# An antibody Fv against an archaeal XRE family regulator

The surface this binder covers is made of short stretches of helix and the loops beside them, with hydrophobic side chains set among charged ones. It belongs to an XRE family transcriptional regulator from Euryarchaeota. All structures and binding outcomes here are computed, and none is measured.

Target sequence: MGLKSPCEEVALKVLPMIRGELARELVERGLSKKEVAEILGVTVAAISQYTKGKRGVLKDERIRENIKDLAEEIVSGKIKGDDLSRKICEICGMIRKNAEQS

Starting Fv: VH: QVQLVQSGAEVKKPGSSVKVSCKASGGTFKVPLSSWVRQAPGQGLEWMGRIRYGGGTANYAQKFQGRVTITADKSTSTAYMELSSLRSEDTAVYYCARDKLSVRDLALYLDYWGQGTLVTVSS VL: DIQMTQSPSSVSASVGDRVTITCRASQGIKDYLAWYQQTPGKAPKLLIYAASTLQSGVPSRFSGSGSGTDFTLTISSLQPEDFATYYCQQNYDEIGTFGPGTKVDIK

Binder residues carry H: or L: for the heavy or light chain, and target residues have no prefix. Numbering runs sequentially along each chain rather than by an antibody scheme. Each mutant is made from, and compared with, the parent sequence, meaning the best design so far.

## The heavy-chain loops and their light-chain neighbours

If the parent sequence acquires H:Val31 to Ile and H:Leu33 to Phe, which way does binding move? Downward, by prediction. In CDR-H1, H:Ile31 keeps valine's contact with Leu31 but loses Gly30, while H:Phe33 adds Val75 to leucine's contact with Ser76. H:Arg52 loses Val75, suggesting that the ring merely displaces a neighbour, and L:Tyr32 loses its hydrogen bond to Asp82.

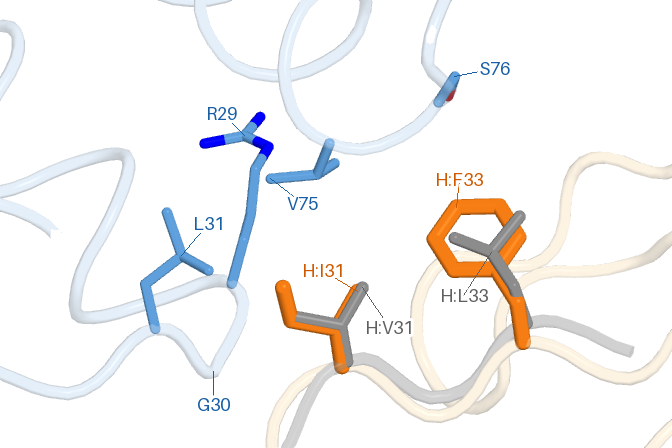
H:Val31 to Ile and H:Leu33 to Phe near Gly30, Leu31, Val75 and Ser76, with old side chains gray, new ones orange and target residues blue. Throughout, dashed lines are the polar contacts of just the one model drawn; the description keeps to bonds found in a majority of the models.

Would H:Leu33 to Tyr, L:Tyr92 to Ile and L:Glu94 to Pro make the binder better? Probably not; predicted binding looks unchanged, so the parent stays. This ring also reaches Val75 as H:Arg52 loses it. In CDR-L3, L:Ile92 makes a backbone hydrogen bond to Lys80, which tyrosine only grazed, and proline takes over glutamate's contact with Lys78. H:Leu106 gains Ile79, but H:Val31 loses Leu31 and H:Ala107 loses Lys80, so the changes may cancel.

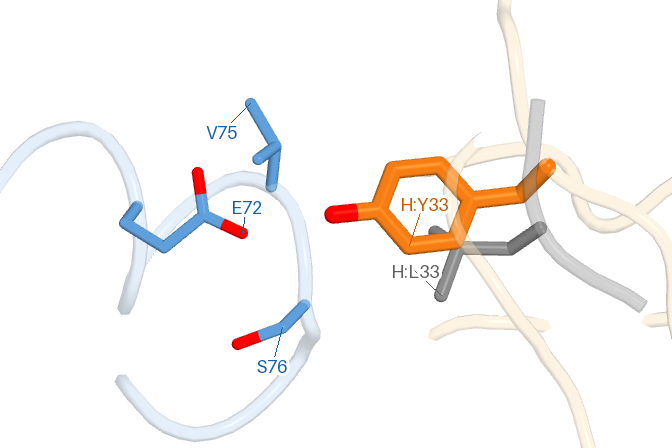
H:Leu33 to Tyr beside Glu72, Val75 and Ser76.

Do H:Val31 to Glu, H:Gly55 to Ser and H:Val103 to Pro make a weaker binder? No, a stronger one is predicted, and it becomes the parent sequence. H:Glu31 trades Gly30 and Leu31 for the oppositely charged Arg29, and H:Ser55 brushes Glu72. H:Pro103 keeps valine's contacts with Glu35, Glu38 and Ile39 and may stiffen CDR-H3. Nearby, H:Lys100 gains a salt bridge with Glu35 and H:Lys30 meets Gly30. No single replacement can claim the credit.

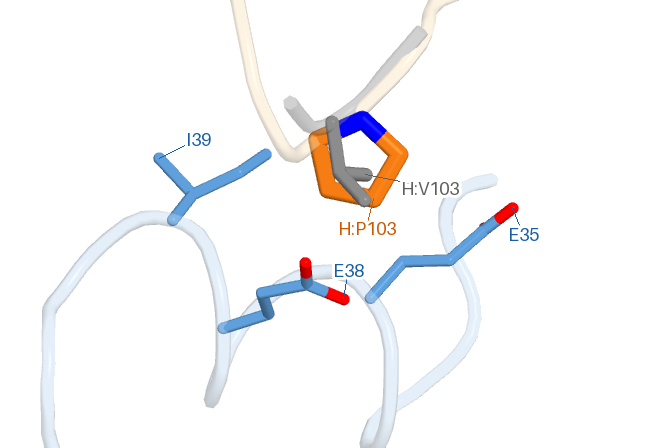
H:Val103 to Pro against Glu35, Glu38 and Ile39.

## CDR-H3 and the contacts around it

Would H:Lys30 to Asn, H:Leu101 to Tyr and L:Lys30 to Asn be a gain or a loss? A large predicted loss. In the parent, H:Lys30 rests on Gly30, H:Leu101 lies against Leu31 and Ile74, and L:Lys30 pairs with Asp82. The mutant cannot be placed reliably on the target. Tyrosine may be too bulky for that hydrophobic spot, and asparagine cannot form a salt bridge.

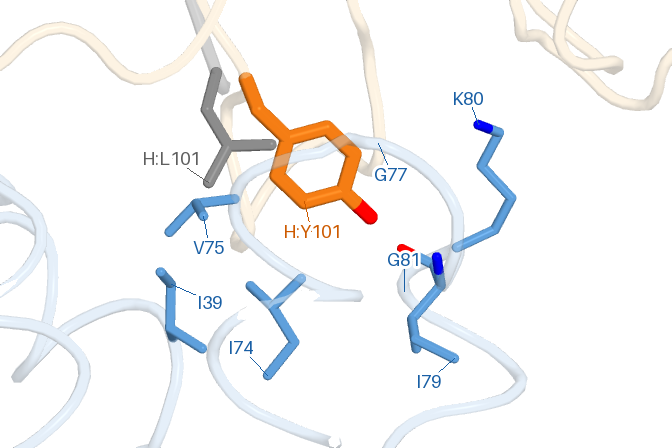
H:Leu101 to Tyr, laid onto the parent's pose, near Ile39, Ile74 and Val75.

Do H:Phe29 to Gln and H:Asp105 to Asn leave affinity intact? Predicted affinity actually increases, and both replacements are carried forward. H:29 has no steady target contact before or after, and H:105 keeps its backbone-to-backbone hydrogen bond with Gly81, so contacts do not explain the gain. Removing a negative charge near a surface rich in acidic residues may help.

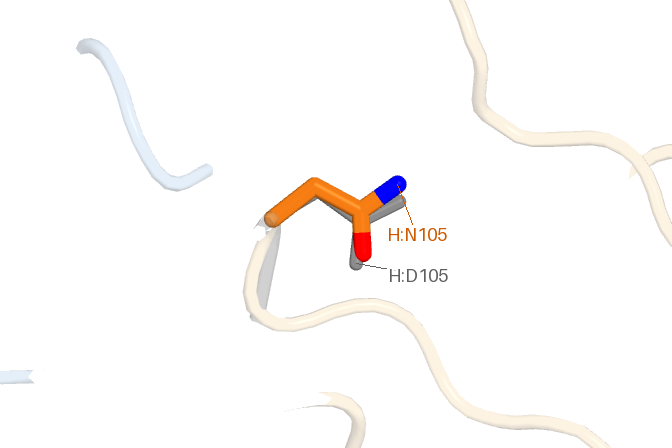
H:Asp105 to Asn, with no target residue close enough to be drawn.

Suppose the parent takes H:Glu31 to Phe, H:Leu106 to Thr and L:Tyr92 to Met: where does binding go? Far downward, most likely. H:Leu106 nestles among Ile39, Ile79, Lys80, Gly81 and Leu84; the smaller, polar threonine keeps only Ile39 and a hydrogen bond to the Ile79 backbone. L:Met92 loses tyrosine's packing and backbone bond at Lys80, and the H:Asn105 bond to Gly81 breaks. H:Phe31 removes a charge that now lies near Glu72 but finds no partner. A new H:Arg104 salt bridge with Glu38 apparently cannot compensate.

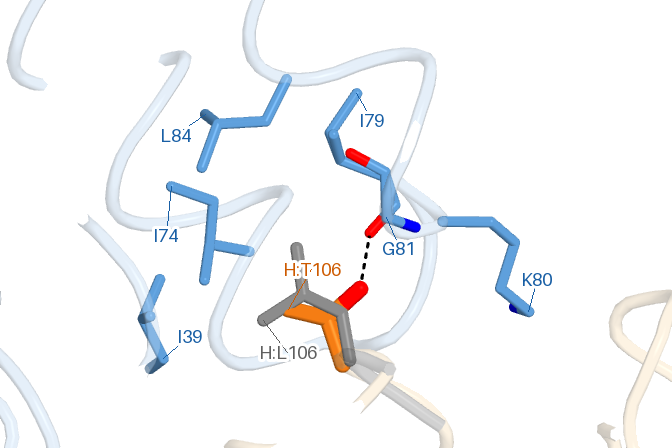
H:Leu106 to Thr among Ile39, Ile74, Ile79 and Leu84.

Would H:Asn105 to Thr and H:Leu108 to Met improve the binder? Probably not; it looks much worse. Threonine preserves the backbone bond to Gly81, but methionine keeps only Gly77 of leucine's contacts with Ser76 and Gly77. H:Leu101 also loses Ile74, H:Pro103 loses Ile39 and H:Lys30 loses Gly30, which suggests that CDR-H3 as a whole sits less snugly.

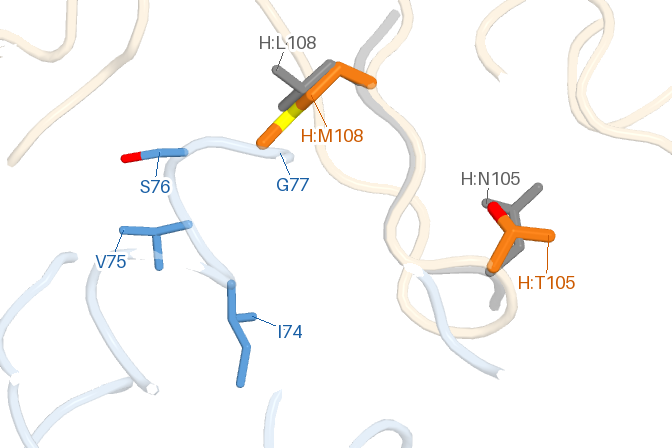
H:Leu108 to Met and H:Asn105 to Thr, with Ile74, Val75, Ser76 and Gly77.

Do H:Lys30 to Arg, H:Leu33 to Ala and H:Leu106 to Phe weaken binding? Yes, it is predicted to be far weaker. H:Phe106 keeps all of leucine's partners and adds Ile74, but touching more need not mean fitting better. H:Arg30 only skims Arg29 and Gly30. Alanine gives up Ser76, and H:Arg52 moves onto that residue, abandoning its salt bridge with Glu72. The causes cannot be separated here.

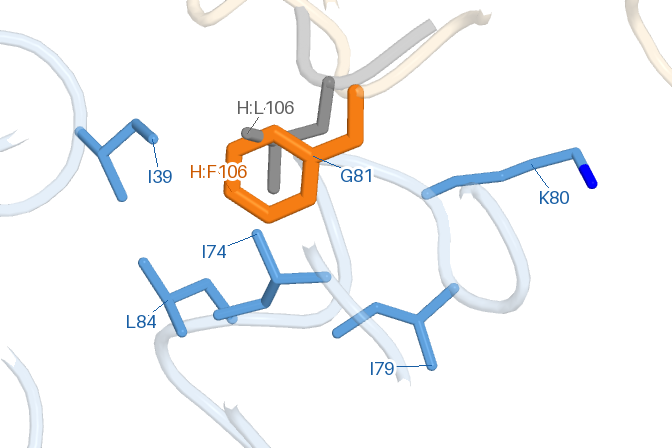
H:Leu106 to Phe among Ile39, Ile74, Ile79 and Leu84.

Are H:Leu101 to Asn, H:Leu106 to Ile and L:Tyr32 to Leu a gain or a loss? A heavy loss is expected, and no dependable bound structure emerges. Asparagine puts a polar group where leucine met Leu31 and Ile74, and isoleucine changes the shape presented to Ile39, Ile79 and Leu84. L:Tyr32 lay against Lys80 and hydrogen-bonded to the Gly81 backbone, a bond that leucine's side chain cannot make.

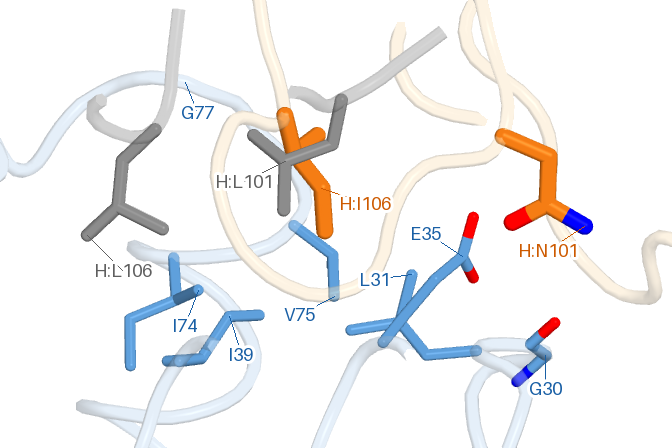
H:Leu106 to Ile and H:Leu101 to Asn, laid onto the parent's pose, near Leu31, Ile39 and Ile74.

## Around Arg29, Glu72 and Ser76

Does affinity survive H:Lys30 to Pro, H:Leu33 to Phe and H:Arg52 to Gln? No, predicted affinity drops sharply, and the mutant's position on the target is uncertain. The parent's H:Arg52, in CDR-H2, sits near the like-charged Arg29 but packs against Val75 and pairs with Glu72. Glutamine lacks the charge for that pairing. Proline at the Gly30 contact may distort CDR-H1, while phenylalanine adds bulk beside Ser76.

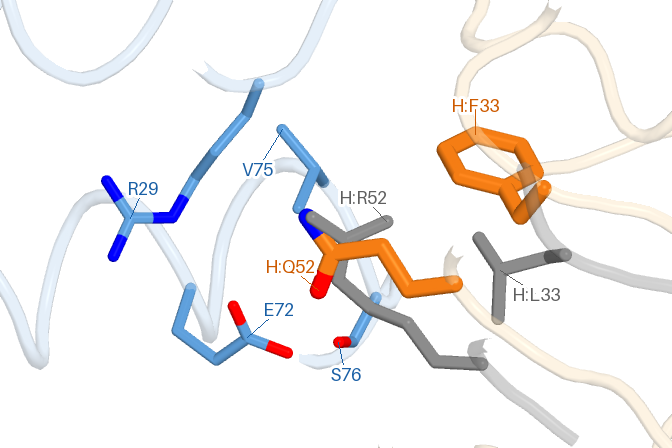
H:Arg52 to Gln and H:Leu33 to Phe near Arg29, Glu72, Val75 and Ser76.

With H:Glu31 to Val, H:Leu33 to Ala and L:Glu94 to Leu, which way would binding move? Probably nowhere, and the parent is kept. Neither H:Val31 nor H:Ala33 holds a steady contact, while L:Leu94 adds Gly77 to the Lys78 contact. H:Lys30 gains a hydrogen bond to the Glu28 backbone. H:Arg52 again leaves Glu72 for Ser76, so neither that shift nor the alanine seems enough to explain the earlier large loss.

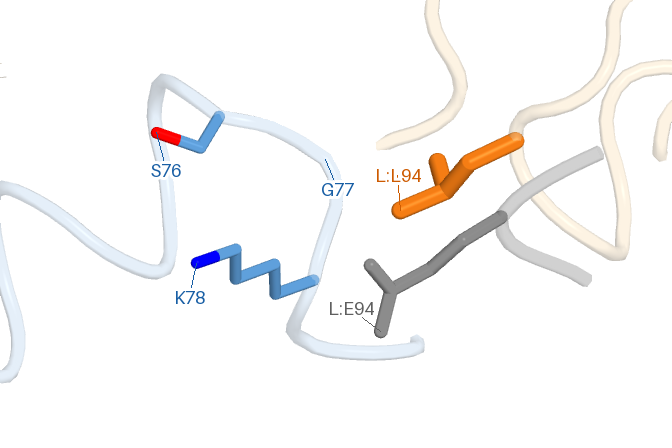
L:Glu94 to Leu beside Ser76, Gly77 and Lys78.

Would H:Pro32 to Ile, H:Leu33 to Ala and H:Gly54 to Tyr make a better binder? Probably, yes, and this mutant becomes the parent sequence. Two positions without steady contacts now engage: H:Ile32 packs against Gly30, Leu31 and Val75, and H:Tyr54 against Glu28 and Arg29. H:Lys30 gains a salt bridge with Glu28, though H:Pro103 loses Ile39. Alanine again vacates Ser76, plausibly making room for H:Arg52, which hydrogen-bonds there while this time keeping its Glu72 salt bridge.

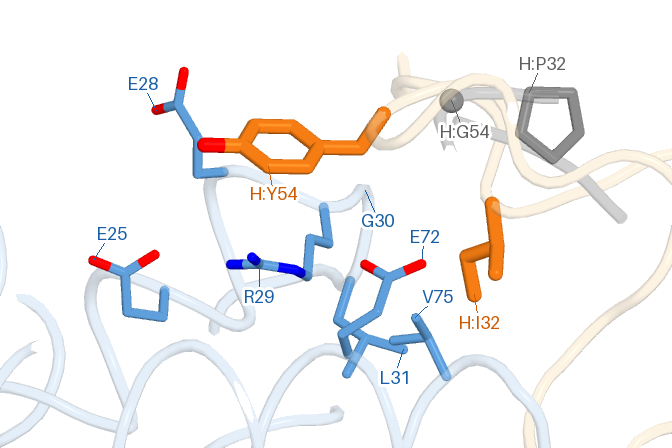
H:Pro32 to Ile and H:Gly54 to Tyr near Glu28, Arg29, Gly30, Leu31 and Val75.

Do H:Arg52 to Leu, H:Tyr54 to Gly and L:Gly96 to Leu make a weaker binder? Yes, weaker by prediction. H:Leu52 still touches Ser76 but forfeits the hydrogen bond, Val75 and the Glu72 salt bridge. Glycine leaves Glu28 and Arg29 uncovered, and H:Lys30 parts from Glu28. L:96 has no steady contact either way, and a new salt bridge between L:Glu94 and Lys78 seems too little in return.

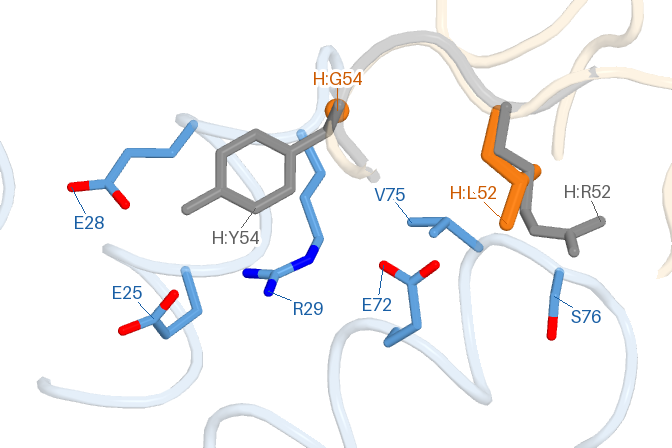
H:Arg52 to Leu and H:Tyr54 to Gly near Glu28, Arg29, Glu72 and Ser76.

## The charged rim and the hydrophobic centre

Would H:Lys30 to Leu, H:Thr57 to Arg and L:Tyr92 to Ser be a gain or a loss? A predicted loss. Leucine cannot keep the Glu28 salt bridge, and H:Arg57, like threonine, only grazes Glu72 despite its complementary charge. The small L:Ser92 loses the packing and backbone bond at Lys80. H:Leu101 and H:Leu106 both lose Ile74, hinting that changes at the rim reach the centre.

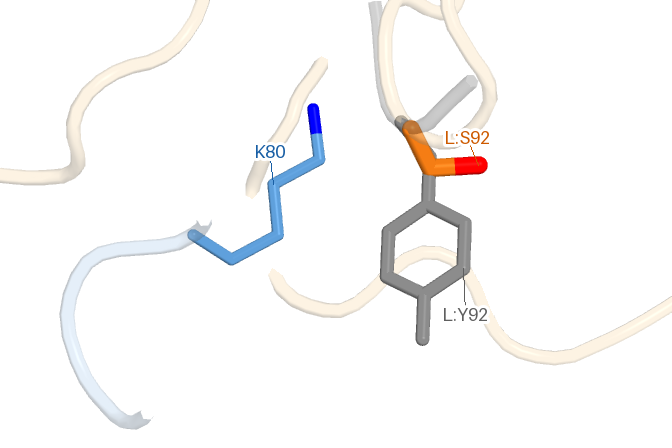
L:Tyr92 to Ser beside Lys80.

Do H:Lys30 to Ser, H:Pro103 to His and H:Leu106 to Arg leave affinity intact? No, computed affinity falls steeply and the binder shifts on the target. H:Ser30 swaps the Glu28 salt bridge for a hydrogen bond to Glu35, and H:His103 keeps Glu38 but loses Glu35. H:Arg106 touches Leu84 and bonds to the Gly81 backbone but leaves Ile39, Ile74 and Ile79, probably because a charge suits them poorly. The H:Lys100 and L:Lys30 salt bridges and the H:Asn105 backbone bond also disappear.

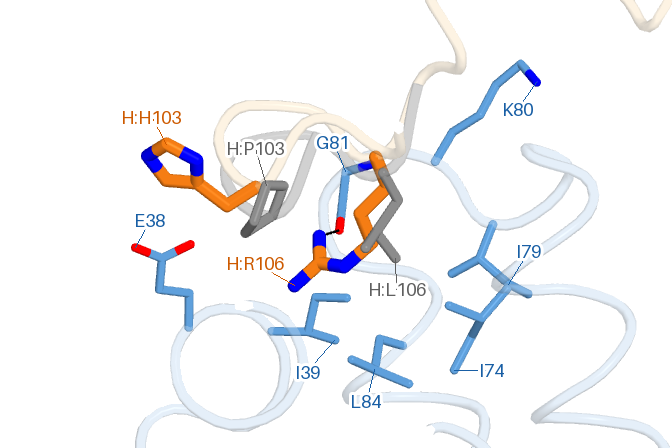
H:Leu106 to Arg and H:Pro103 to His near Glu38, Ile39, Ile74 and Leu84.

If the parent acquires H:Ile32 to Val, L:Lys30 to His and L:Glu94 to Lys, where does binding head? Downward, most likely. Valine keeps all of isoleucine's partners, so the charge changes are likelier causes. L:His30 loses the Asp82 salt bridge, and L:Lys94 no longer touches the like-charged Lys78. H:Lys30 also lets go of Glu28, and H:Leu106 of Ile74.

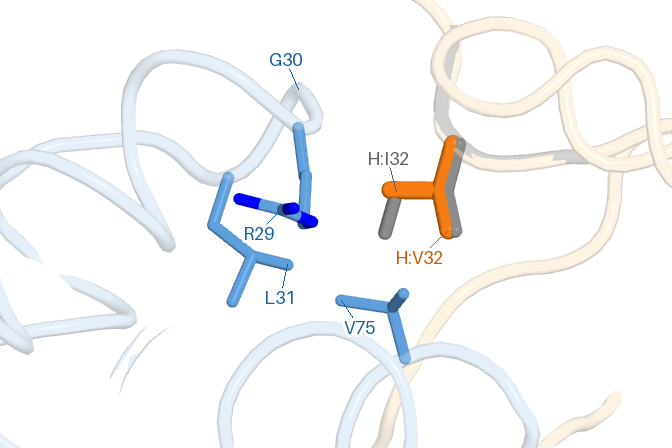
H:Ile32 to Val against Gly30, Leu31 and Val75.

Would H:Arg52 to Lys, H:Thr57 to Lys and H:Leu106 to Gln improve the binder? Probably not; it looks worse. H:Lys52 keeps the Ser76 hydrogen bond but loses Glu72 and Val75, so charge alone seems not to replace arginine. H:Lys57 merely skims Glu72, as threonine did. The polar H:Gln106 makes only faint contact where leucine packed firmly, and H:Lys30 loses Glu28.

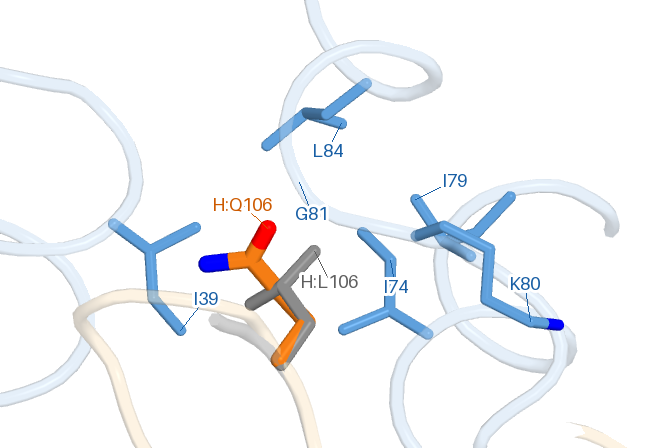
H:Leu106 to Gln among Ile39, Ile74, Ile79 and Leu84.

## What this surface asks of a binder

The best design is the mutant that introduces H:Ile32, H:Ala33 and H:Tyr54. It inherits H:Gln29, H:Glu31, H:Ser55, H:Pro103 and H:Asn105, with the light chain unchanged. It is predicted to bind far better than the starting Fv, with a confidently modelled interface in which H:Gln29 also hydrogen-bonds to the Gly30 backbone and H:Ser55 to Glu72.

Final Fv: VH: QVQLVQSGAEVKKPGSSVKVSCKASGGTQKEIASSWVRQAPGQGLEWMGRIRYYSGTANYAQKFQGRVTITADKSTSTAYMELSSLRSEDTAVYYCARDKLSPRNLALYLDYWGQGTLVTVSS VL: DIQMTQSPSSVSASVGDRVTITCRASQGIKDYLAWYQQTPGKAPKLLIYAASTLQSGVPSRFSGSGSGTDFTLTISSLQPEDFATYYCQQNYDEIGTFGPGTKVDIK

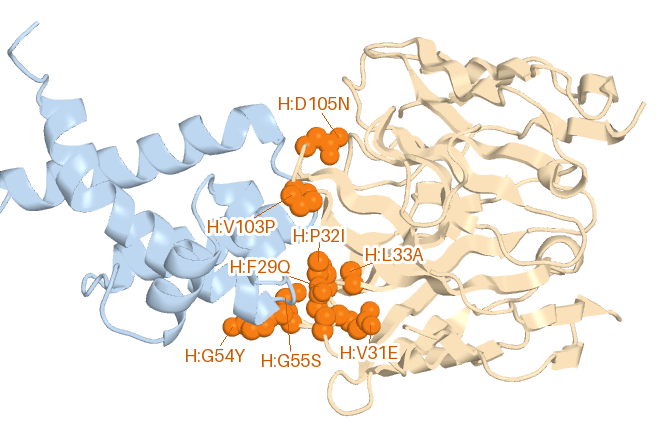
The whole final complex, with the target pale blue, the binder pale orange and side chains that differ from the start as orange spheres.

The predictions favor a closely fitted aliphatic centre: H:Leu101 on Leu31 and Ile74, H:Leu106 among Ile39, Ile74, Ile79 and Leu84, H:Leu108 on Ser76 and Gly77, and H:Ile32 on Leu31 and Val75. Around it they favor positive side chains facing the target's acids: H:Lys30 for Glu28, H:Arg52 for Glu72, H:Lys100 for Glu35 and L:Lys30 for Asp82. Tyrosines cover the edges, H:Tyr54 at Glu28 and Arg29 and L:Tyr32 and L:Tyr92 at Lys80. The favored designs also have proline at H:103, neutral asparagine at H:105 with its backbone bonded to Gly81, and a small H:33 that appears to leave room for H:Arg52.

The predictions argue against polar, charged or reshaped replacements for the central leucines, against giving up the salt bridges, and against a positive charge facing Lys78. Rings at H:33 bring no evident benefit. Because every mutant combines replacements, these preferences are inferences from patterns rather than isolated effects.